# Side-chain changes in a minibinder against a DUF47 family protein

Target, a DUF47 family protein (possibly one domain of it) from a Candidatus Bathyarchaeota archaeon: MILPSLPKMLQDATGGGYAEYFKKIGEILMNIGMIVEGLGSSQAKSISLLISKHNSLIGDIVKSIASVSIEEASRLVVLAGLFLNLKRAIEALDAISFLFEGGEEPVESQRKNVKEASEILLKAFGNLEAGRERELDEVLSKFKLLKMTLGGVDRIRSNTLAILIYKMAYNGYCAARVARGLV

Starting binder, 63 residues: MLSKEEVKEILIEYDPSLAELFKNKRKQKIFEVFFEEFDESGDDFLDSEEVNDLLIQVYHLFK

Backbone model:
């Protein structure tokens, strides 16, 4: 199943209300970008608010599953799964933010790698609604490159920050795979 | 194989100072991020090698 039709699948299940979910994703993605740019600063962080807002969104989707037809419910389950990938990425970002709240600023290579992970997320989730194959294929390629930059699986598992960067980007990769039909 | 709660108990037995980590909701959530990463099977259980790897990351993160 190719998720380029995800907006179409969801329109029948929600009566056209699915667009509100994608607007909320867009707001979350913008906030992720701002948090990444501010790593190591003393700026007030709102990651806990982001997580709470996103949990509420997932809860609304899950609640809707119980009130629709079985066919419609299967479409909402796919959407809920994609939003759980985004939740896991936000939680990884929270852990990254925690690492730098002790007053240590990220060095240039660390900033670059966190930023690349966030760009993977932004492109993956920002293109789910449109289902643009080329942009989603680019996500897959960018994730493979980032994984190599971090030193591959064995090196990643021995480095705390690399684990978190990998986990953040991996959830974008997973979402892009689902959207591309590459399960 | 050890459940998430059993892993917490073992970590606290190994280093009692880690008990404070699990009383802080944010730190608890961060611990869960790493627990999930080392749970290769996805069944919410870790083997002893995975627990050891997790302990290393807990020290790097919270030390």
């Amino acid at each position: 199943m190719i998720l380029p039709s995800l907006p179409k699948m969801l329109q029948d299940a929600t009566g056209g209300g699915y667009a509100e979910y994608f607007k909320k994703i867009g707001e979350i993605l913008m906030n992720i970008g701002m948090i990444v740019e501010g790593l190591g600063s003393s700026q007030a962080k709102s990651i806990s608010l982001l997580i709470s807002k996103h949990n509420s969104l997932i809860g609304d989707i899950v609640k809707s599953i119980a009130s629709v037809s079985i066919e419609e419910a299967s479409r909402l389950v796919v959407l809920a799964g994609l939003f759980l990938n985004l939740k896991r990425a936000i939680e990884a970002l929270d852990a990254i933010s925690f690492l730098f709240e002790g007053g240590e600023e990220p060095v240039e290579s660390q900033r670059k790698n966190v930023k690349e992970a966030s760009e993977i997320l932004l492109k993956a989730f920002g293109n789910l609604e449109a289902g643009r194959e080329r942009e989603l294929d680019e996500v897959l390629s960018k994730f493979k490159l980032l994984k190599m930059t971090l030193g591959g699986v064995d090196r990643i598992r021995s480095n705390t920050l690399a684990i978190l960067i990998y986990k953040m980007a991996y959830n974008g990769y997973c979402a892009a795979r689902v959207a591309r039909g590459l399960v | 194989m050890l459940s998430k709660e059993e892993v917490k108990e073992i970590l606290i037995e190994y280093d009692p100072s880690l008990a404070e980590l699990f009383k802080n909701k944010r730190k608890q959530k961060i611990f869960e991020v790493f627990f999930e990463e080392f749970d290769e099977s996805g069944d919410d259980f870790l083997d002893s090698e995975e627990v050891n790897d997790l302990l290393i990351q807990v020290y790097h993160l919270f030390k």

The site was largely helical. One target segment presented Ala95, Phe98 and Leu99 among the acidic Glu91, Asp94 and Glu101. Another presented Thr160, Ile163 and Leu164 between the basic Arg157 and Lys167. The binder met them mainly with helices 3 and 4.

All structures and binding outcomes here were computed, not measured. Each trial was compared with the incumbent, the best design up to that point.

## Contacts around target Phe98 and Thr160

Trial 1 changed binder Arg26 to Asn and Gln57 to Asn, and ranked far lower. Arg26, on helix 3, had formed salt bridges with target Asp94 and Glu101 and lain against Phe98. Gln57, on helix 4, had hydrogen-bonded to target Thr160. Asparagine is shorter than both and uncharged, so it may have fallen short of these partners, but no reliable complex emerged to show which change mattered.

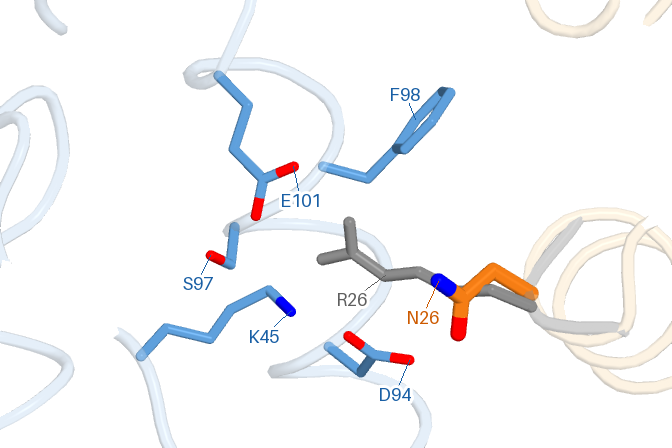
Binder Arg26 (old side chain, gray) to Asn (new, orange), overlaid on the earlier pose near target Asp94, Phe98 and Glu101 (blue). Each close-up shows one of several predicted models, with close polar atoms joined by dashes; the description keeps to bonds found in a majority of the models.

In trial 2, binder Ile30 to Val with Gln57 to Ala was predicted to bind much worse. Ile30, on helix 3, had rested on target Ala95 and Phe98. Valine offers less nonpolar surface, and alanine cannot make a side-chain hydrogen bond to target Thr160. Either loss could have contributed, although the binder's placement was too uncertain to tell.

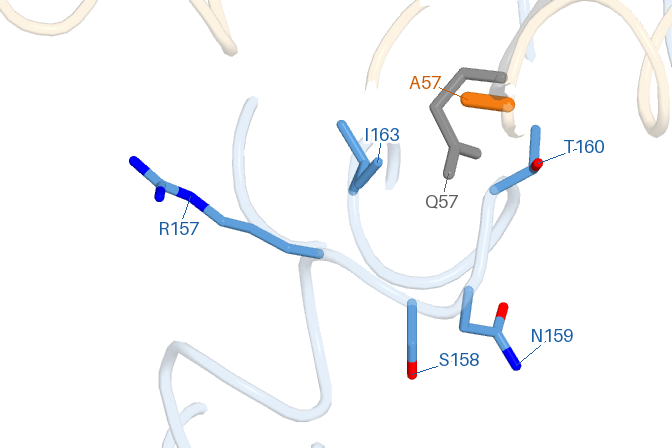
Binder Gln57 to Ala, with target Asn159, Thr160 and Ile163.

## Helix 3 across the two target segments

Trial 3 changed binder Glu37 to Phe, and the modelled interface improved greatly. The glutamate had touched target Ile163 and formed a salt bridge with Lys167. The ring packed against both and also reached Ile156, Arg157 and Tyr166. Covering this surface, which includes the hydrocarbon stems of the basic residues, apparently outweighed the lost charge pair. This design became the incumbent.

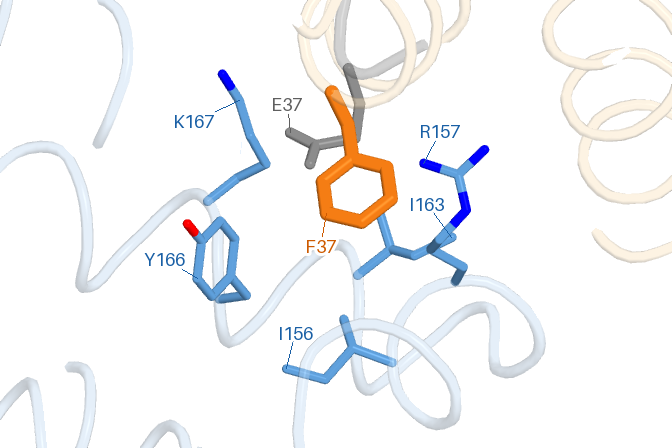
Binder Glu37 to Phe, among target Ile156, Arg157, Ile163, Tyr166 and Lys167.

Binder Phe34 to Tyr and Phe37 to Leu, combined in trial 4, were far inferior by the score. Phe34 had sat against target Thr160, Ile163 and Leu164, mostly nonpolar surroundings that may not accommodate a hydroxyl. Leucine at 37 would probably cover less surface than the ring. Both explanations remained tentative without a dependable pose.

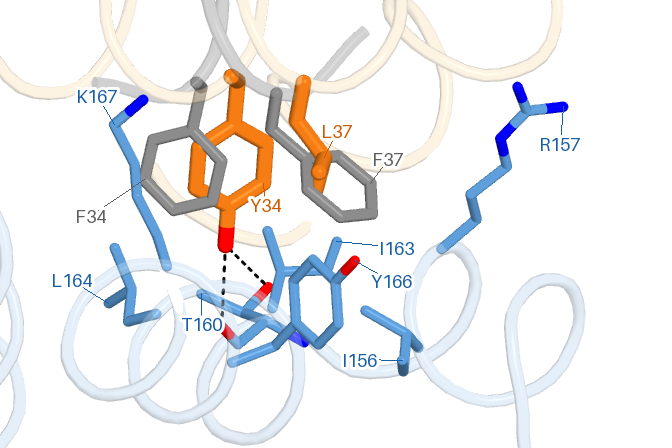
Binder Phe34 to Tyr and Phe37 to Leu, with target Thr160, Ile163, Leu164 and Tyr166.

Trial 5 paired binder Ile30 to Val with His60 to Tyr and ranked lower. Valine still touched target Ala95 and Phe98, while tyrosine on helix 4 packed against target Thr160, which the histidine had only grazed in the incumbent. The contacts did not explain the decline.

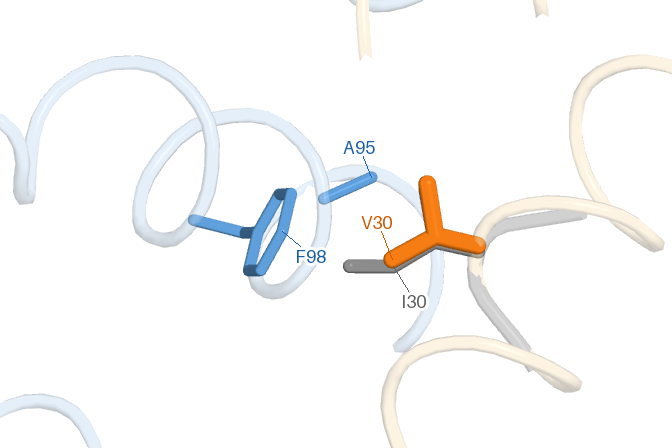
Binder Ile30 to Val, beside target Ala95 and Phe98.

With binder Lys27 to Trp and Phe34 to Asn in trial 6, the modelled interface deteriorated sharply. Lys27 had leaned on target Phe98, where tryptophan would be much bulkier. Asparagine put a small polar group where a ring had met target Ile163 and Leu164. No trustworthy arrangement was found, and the effects could not be separated.

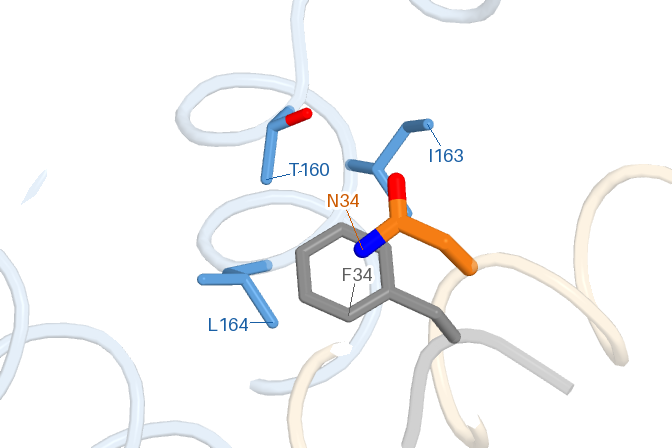
Binder Phe34 to Asn, with target Thr160, Ile163 and Leu164.

Trial 7, binder Lys29 to Arg with Val33 to Ile, was predicted to bind better. Lys29 had formed a salt bridge with target Glu91 but lay near the like charge of Lys87. Arginine packed along Glu91 and paired with Asp94 instead, without that close approach. Ile33 kept valine's contacts with target Glu91 and Lys167, though not Ala92. Better charge placement or a fuller fit could account for the gain, and both changes were carried forward.

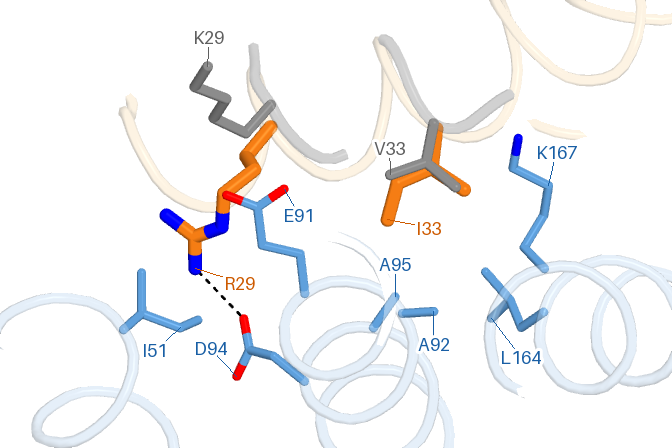
Binder Lys29 to Arg and Val33 to Ile, near target Glu91, Ala92, Asp94 and Lys167.

Binder Ile30 to Thr, alone in trial 8, ranked far lower. Threonine retained target Ala95 but lost Phe98, and a new contact between binder Ile33 and target Ala92 did not compensate. Position 30 therefore appeared to need a nonpolar side chain long enough to pack well against the target's ring.

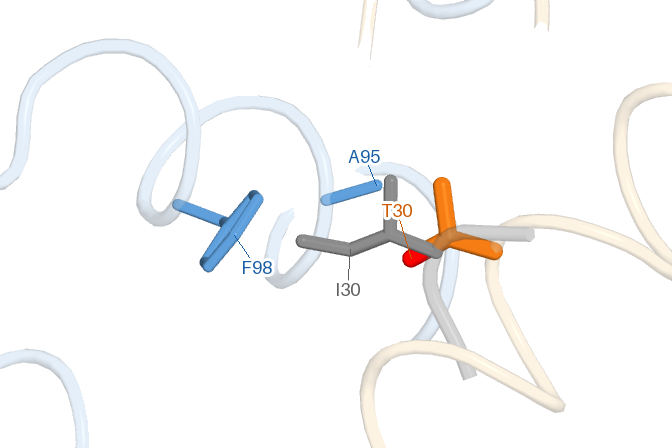
Binder Ile30 to Thr, beside target Ala95 and Phe98.

## Helices 3 and 4 around target Thr160 and Ile163

In trial 9, binder Phe34 to Trp and Leu61 to Trp were predicted to bind much worse. Trp34 lacked the contact with target Leu164, and Trp61, on helix 4, shifted from target Thr160 toward Phe98. Binder His60 lost a hydrogen bond to Thr160, and binder Phe62 left Phe98. Although new hydrogen bonds to the target backbone appeared, the larger rings seemed to disturb the fit.

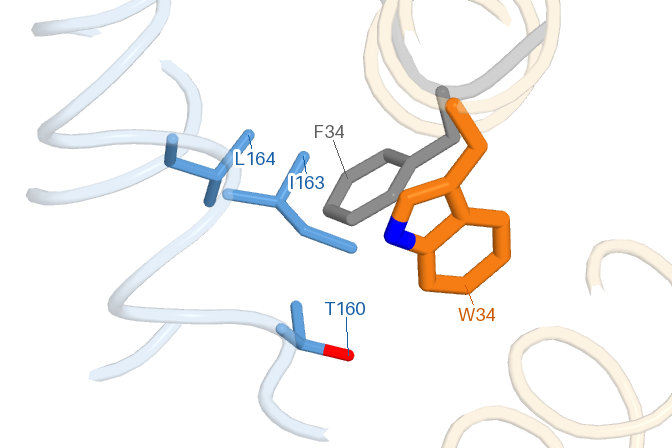
Binder Phe34 to Trp, with target Thr160, Ile163 and Leu164.

Trial 10 changed binder Phe34 to Ala and Phe62 to Tyr, and the modelled interface deteriorated severely. Alanine gave up target Thr160 and Leu164 and only brushed Ile163. Tyr62, on helix 4, no longer held contact with target Phe98. Packing was thus lost on both target segments, and either loss may have been costly.

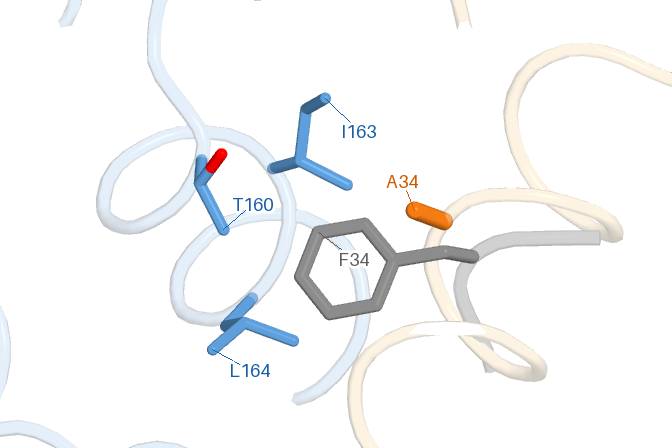
Binder Phe34 to Ala, facing target Thr160, Ile163 and Leu164.

Binder Gln57 to Thr with His60 to Ser, trial 11, was inferior by the score. Both original residues had hydrogen-bonded to target Thr160, and Gln57 had also packed against Ile163. The replacements could form hydrogen bonds in principle but hardly reached Thr160, suggesting that length mattered as well as polarity.

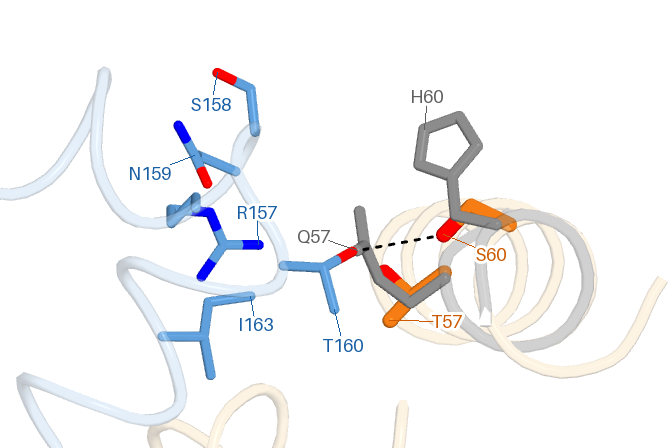
Binder Gln57 to Thr and His60 to Ser, near target Thr160 and Ile163.

Trial 12 combined binder Leu11 to Thr with Phe34 to Leu and ranked lower. Position 11, on helix 1, had no lasting target contact either way. Leu34 kept only target Ile163, losing Thr160 and Leu164, and binder His60 lost its hydrogen bond. Incomplete filling at 34 was a plausible cause, although an effect of Thr11 on the binder's fold could not be excluded.

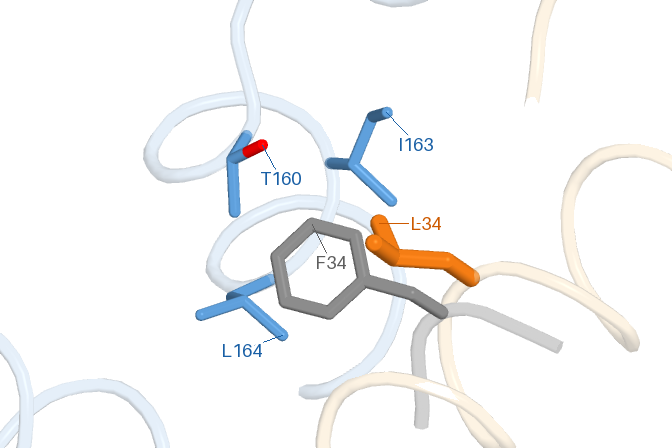
Binder Phe34 to Leu, with target Thr160, Ile163 and Leu164.

## The flanks at target Arg157 and Lys167

Binder Glu40 to Asp left the ranking essentially unchanged in trial 13. Both acids formed a salt bridge with target Arg157, perhaps because this loop position could adjust to a shorter side chain. The incumbent retained Glu40.

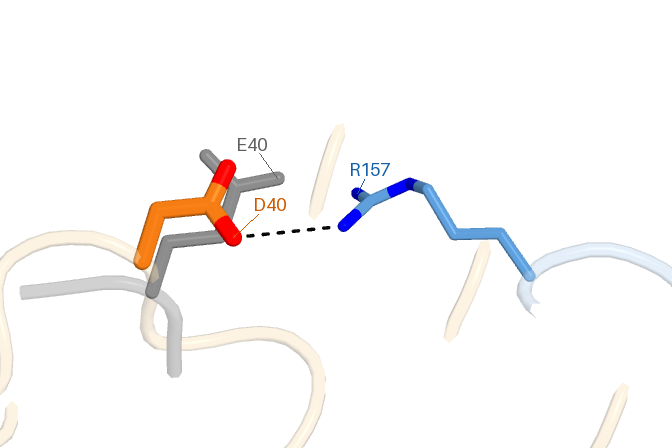
Binder Glu40 to Asp, beside target Arg157.

In trial 14, binder Ile33 to Phe was far inferior by the score. The ring kept target Lys167 and traded Glu91 for Ala92 and Leu164. Further along helix 3, binder Phe37 lost target Ile156 and binder Phe38 lost Ile163. The extra bulk may have displaced the helix at its neighbors' expense.

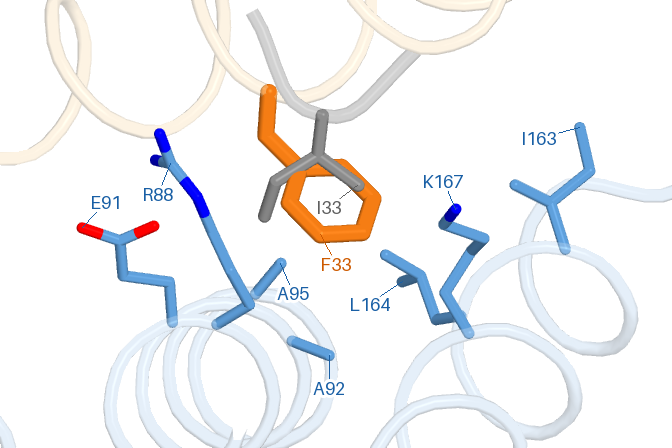
Binder Ile33 to Phe, among target Glu91, Ala92, Leu164 and Lys167.

## The surface from target Arg157 to Ile163

Trial 15 changed binder Leu21 to Val and Gln57 to His, and was superior by the score. Histidine preserved glutamine's contacts with target Thr160 and Ile163, including the Thr160 hydrogen bond. It also bonded to the backbone of Arg157 and packed against Ser158 and Asn159. Meanwhile, binder Ile33 gained target Leu164 and binder Phe37 lost Lys167. Position 21, on helix 2, stayed off the interface, making histidine the likelier contributor, though it was not tested alone. Both changes entered the incumbent.

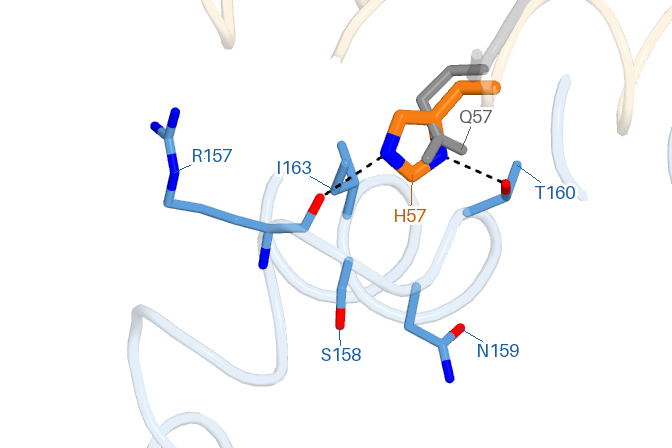
Binder Gln57 to His, with target Arg157, Ser158, Asn159, Thr160 and Ile163.

Binder Val58 to Leu and Leu61 to Thr, in trial 16, ranked about level. Position 58 made no persistent target contact, while Thr61 touched target Phe98 and Leu99 in place of Thr160. The exchange appeared roughly even, and neither change was kept.

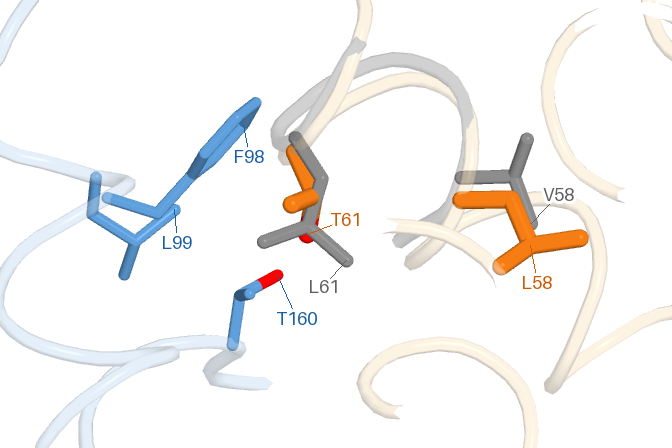
Binder Val58 to Leu and Leu61 to Thr, with target Phe98, Leu99 and Thr160.

Trial 17, binder Phe38 to Asp, was predicted to bind worse. The ring, on helix 3, had packed against target Arg157 and Ile163. Aspartate made only glancing contact with the arginine and formed no salt bridge, suggesting that opposite charge alone could not replace the packing.

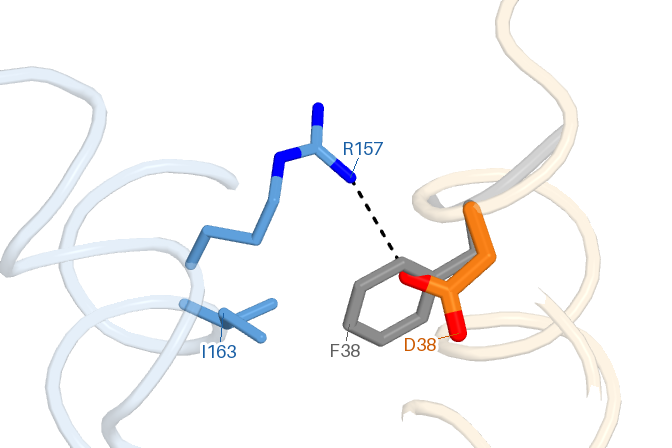
Binder Phe38 to Asp, near target Arg157 and Ile163.

## The resulting interface

The best design came from trial 15 and carried Leu21 to Val, Lys29 to Arg, Val33 to Ile, Glu37 to Phe and Gln57 to His. It ranked far higher than the starting binder, and its interface was predicted with confidence.

Final binder: MLSKEEVKEILIEYDPSLAEVFKNKRKQRIFEIFFEFFDESGDDFLDSEEVNDLLIHVYHLFK

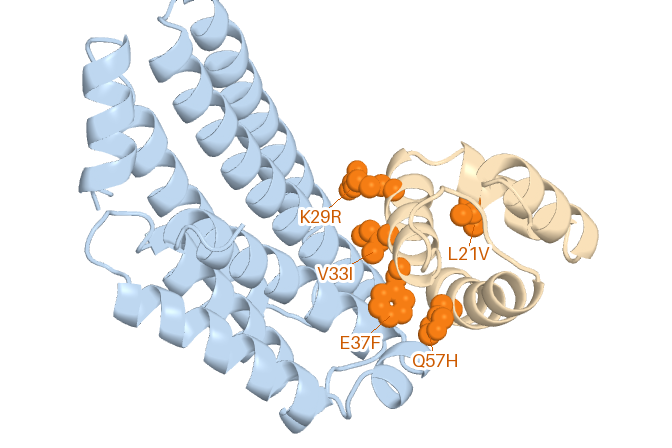
The final complex, with the target pale blue, the binder pale orange and side chains that differ from the start as orange spheres.

The predictions favored a nonpolar face on binder helix 3, with Ile30 against target Ala95 and Phe98, and phenylalanines at 34, 37 and 38 around target Ile163. Single changes supported positions 30, 37 and 38, whereas every replacement of Phe34 ranked lower but had a partner change. Position 33 suited a branched aliphatic residue.

Around this face, the favored design placed binder Arg26 and Arg29 by the target's acidic patch, and binder Glu40 and Asp53 by target Arg157. Either acid served at 40. On helix 4, histidines at 57 and 60 reached target Thr160 with hydrogen bonds, Phe62 met target Phe98, and position 61 tolerated threonine in the pairing tested.

The predictions argued against a small polar residue at binder position 30, a ring at 33, and trading the rings at 37 or 38 for acids, even beside basic target residues. Less directly, they discouraged resizing Phe34 or shortening the side chains that reached target Thr160 from positions 57 and 60.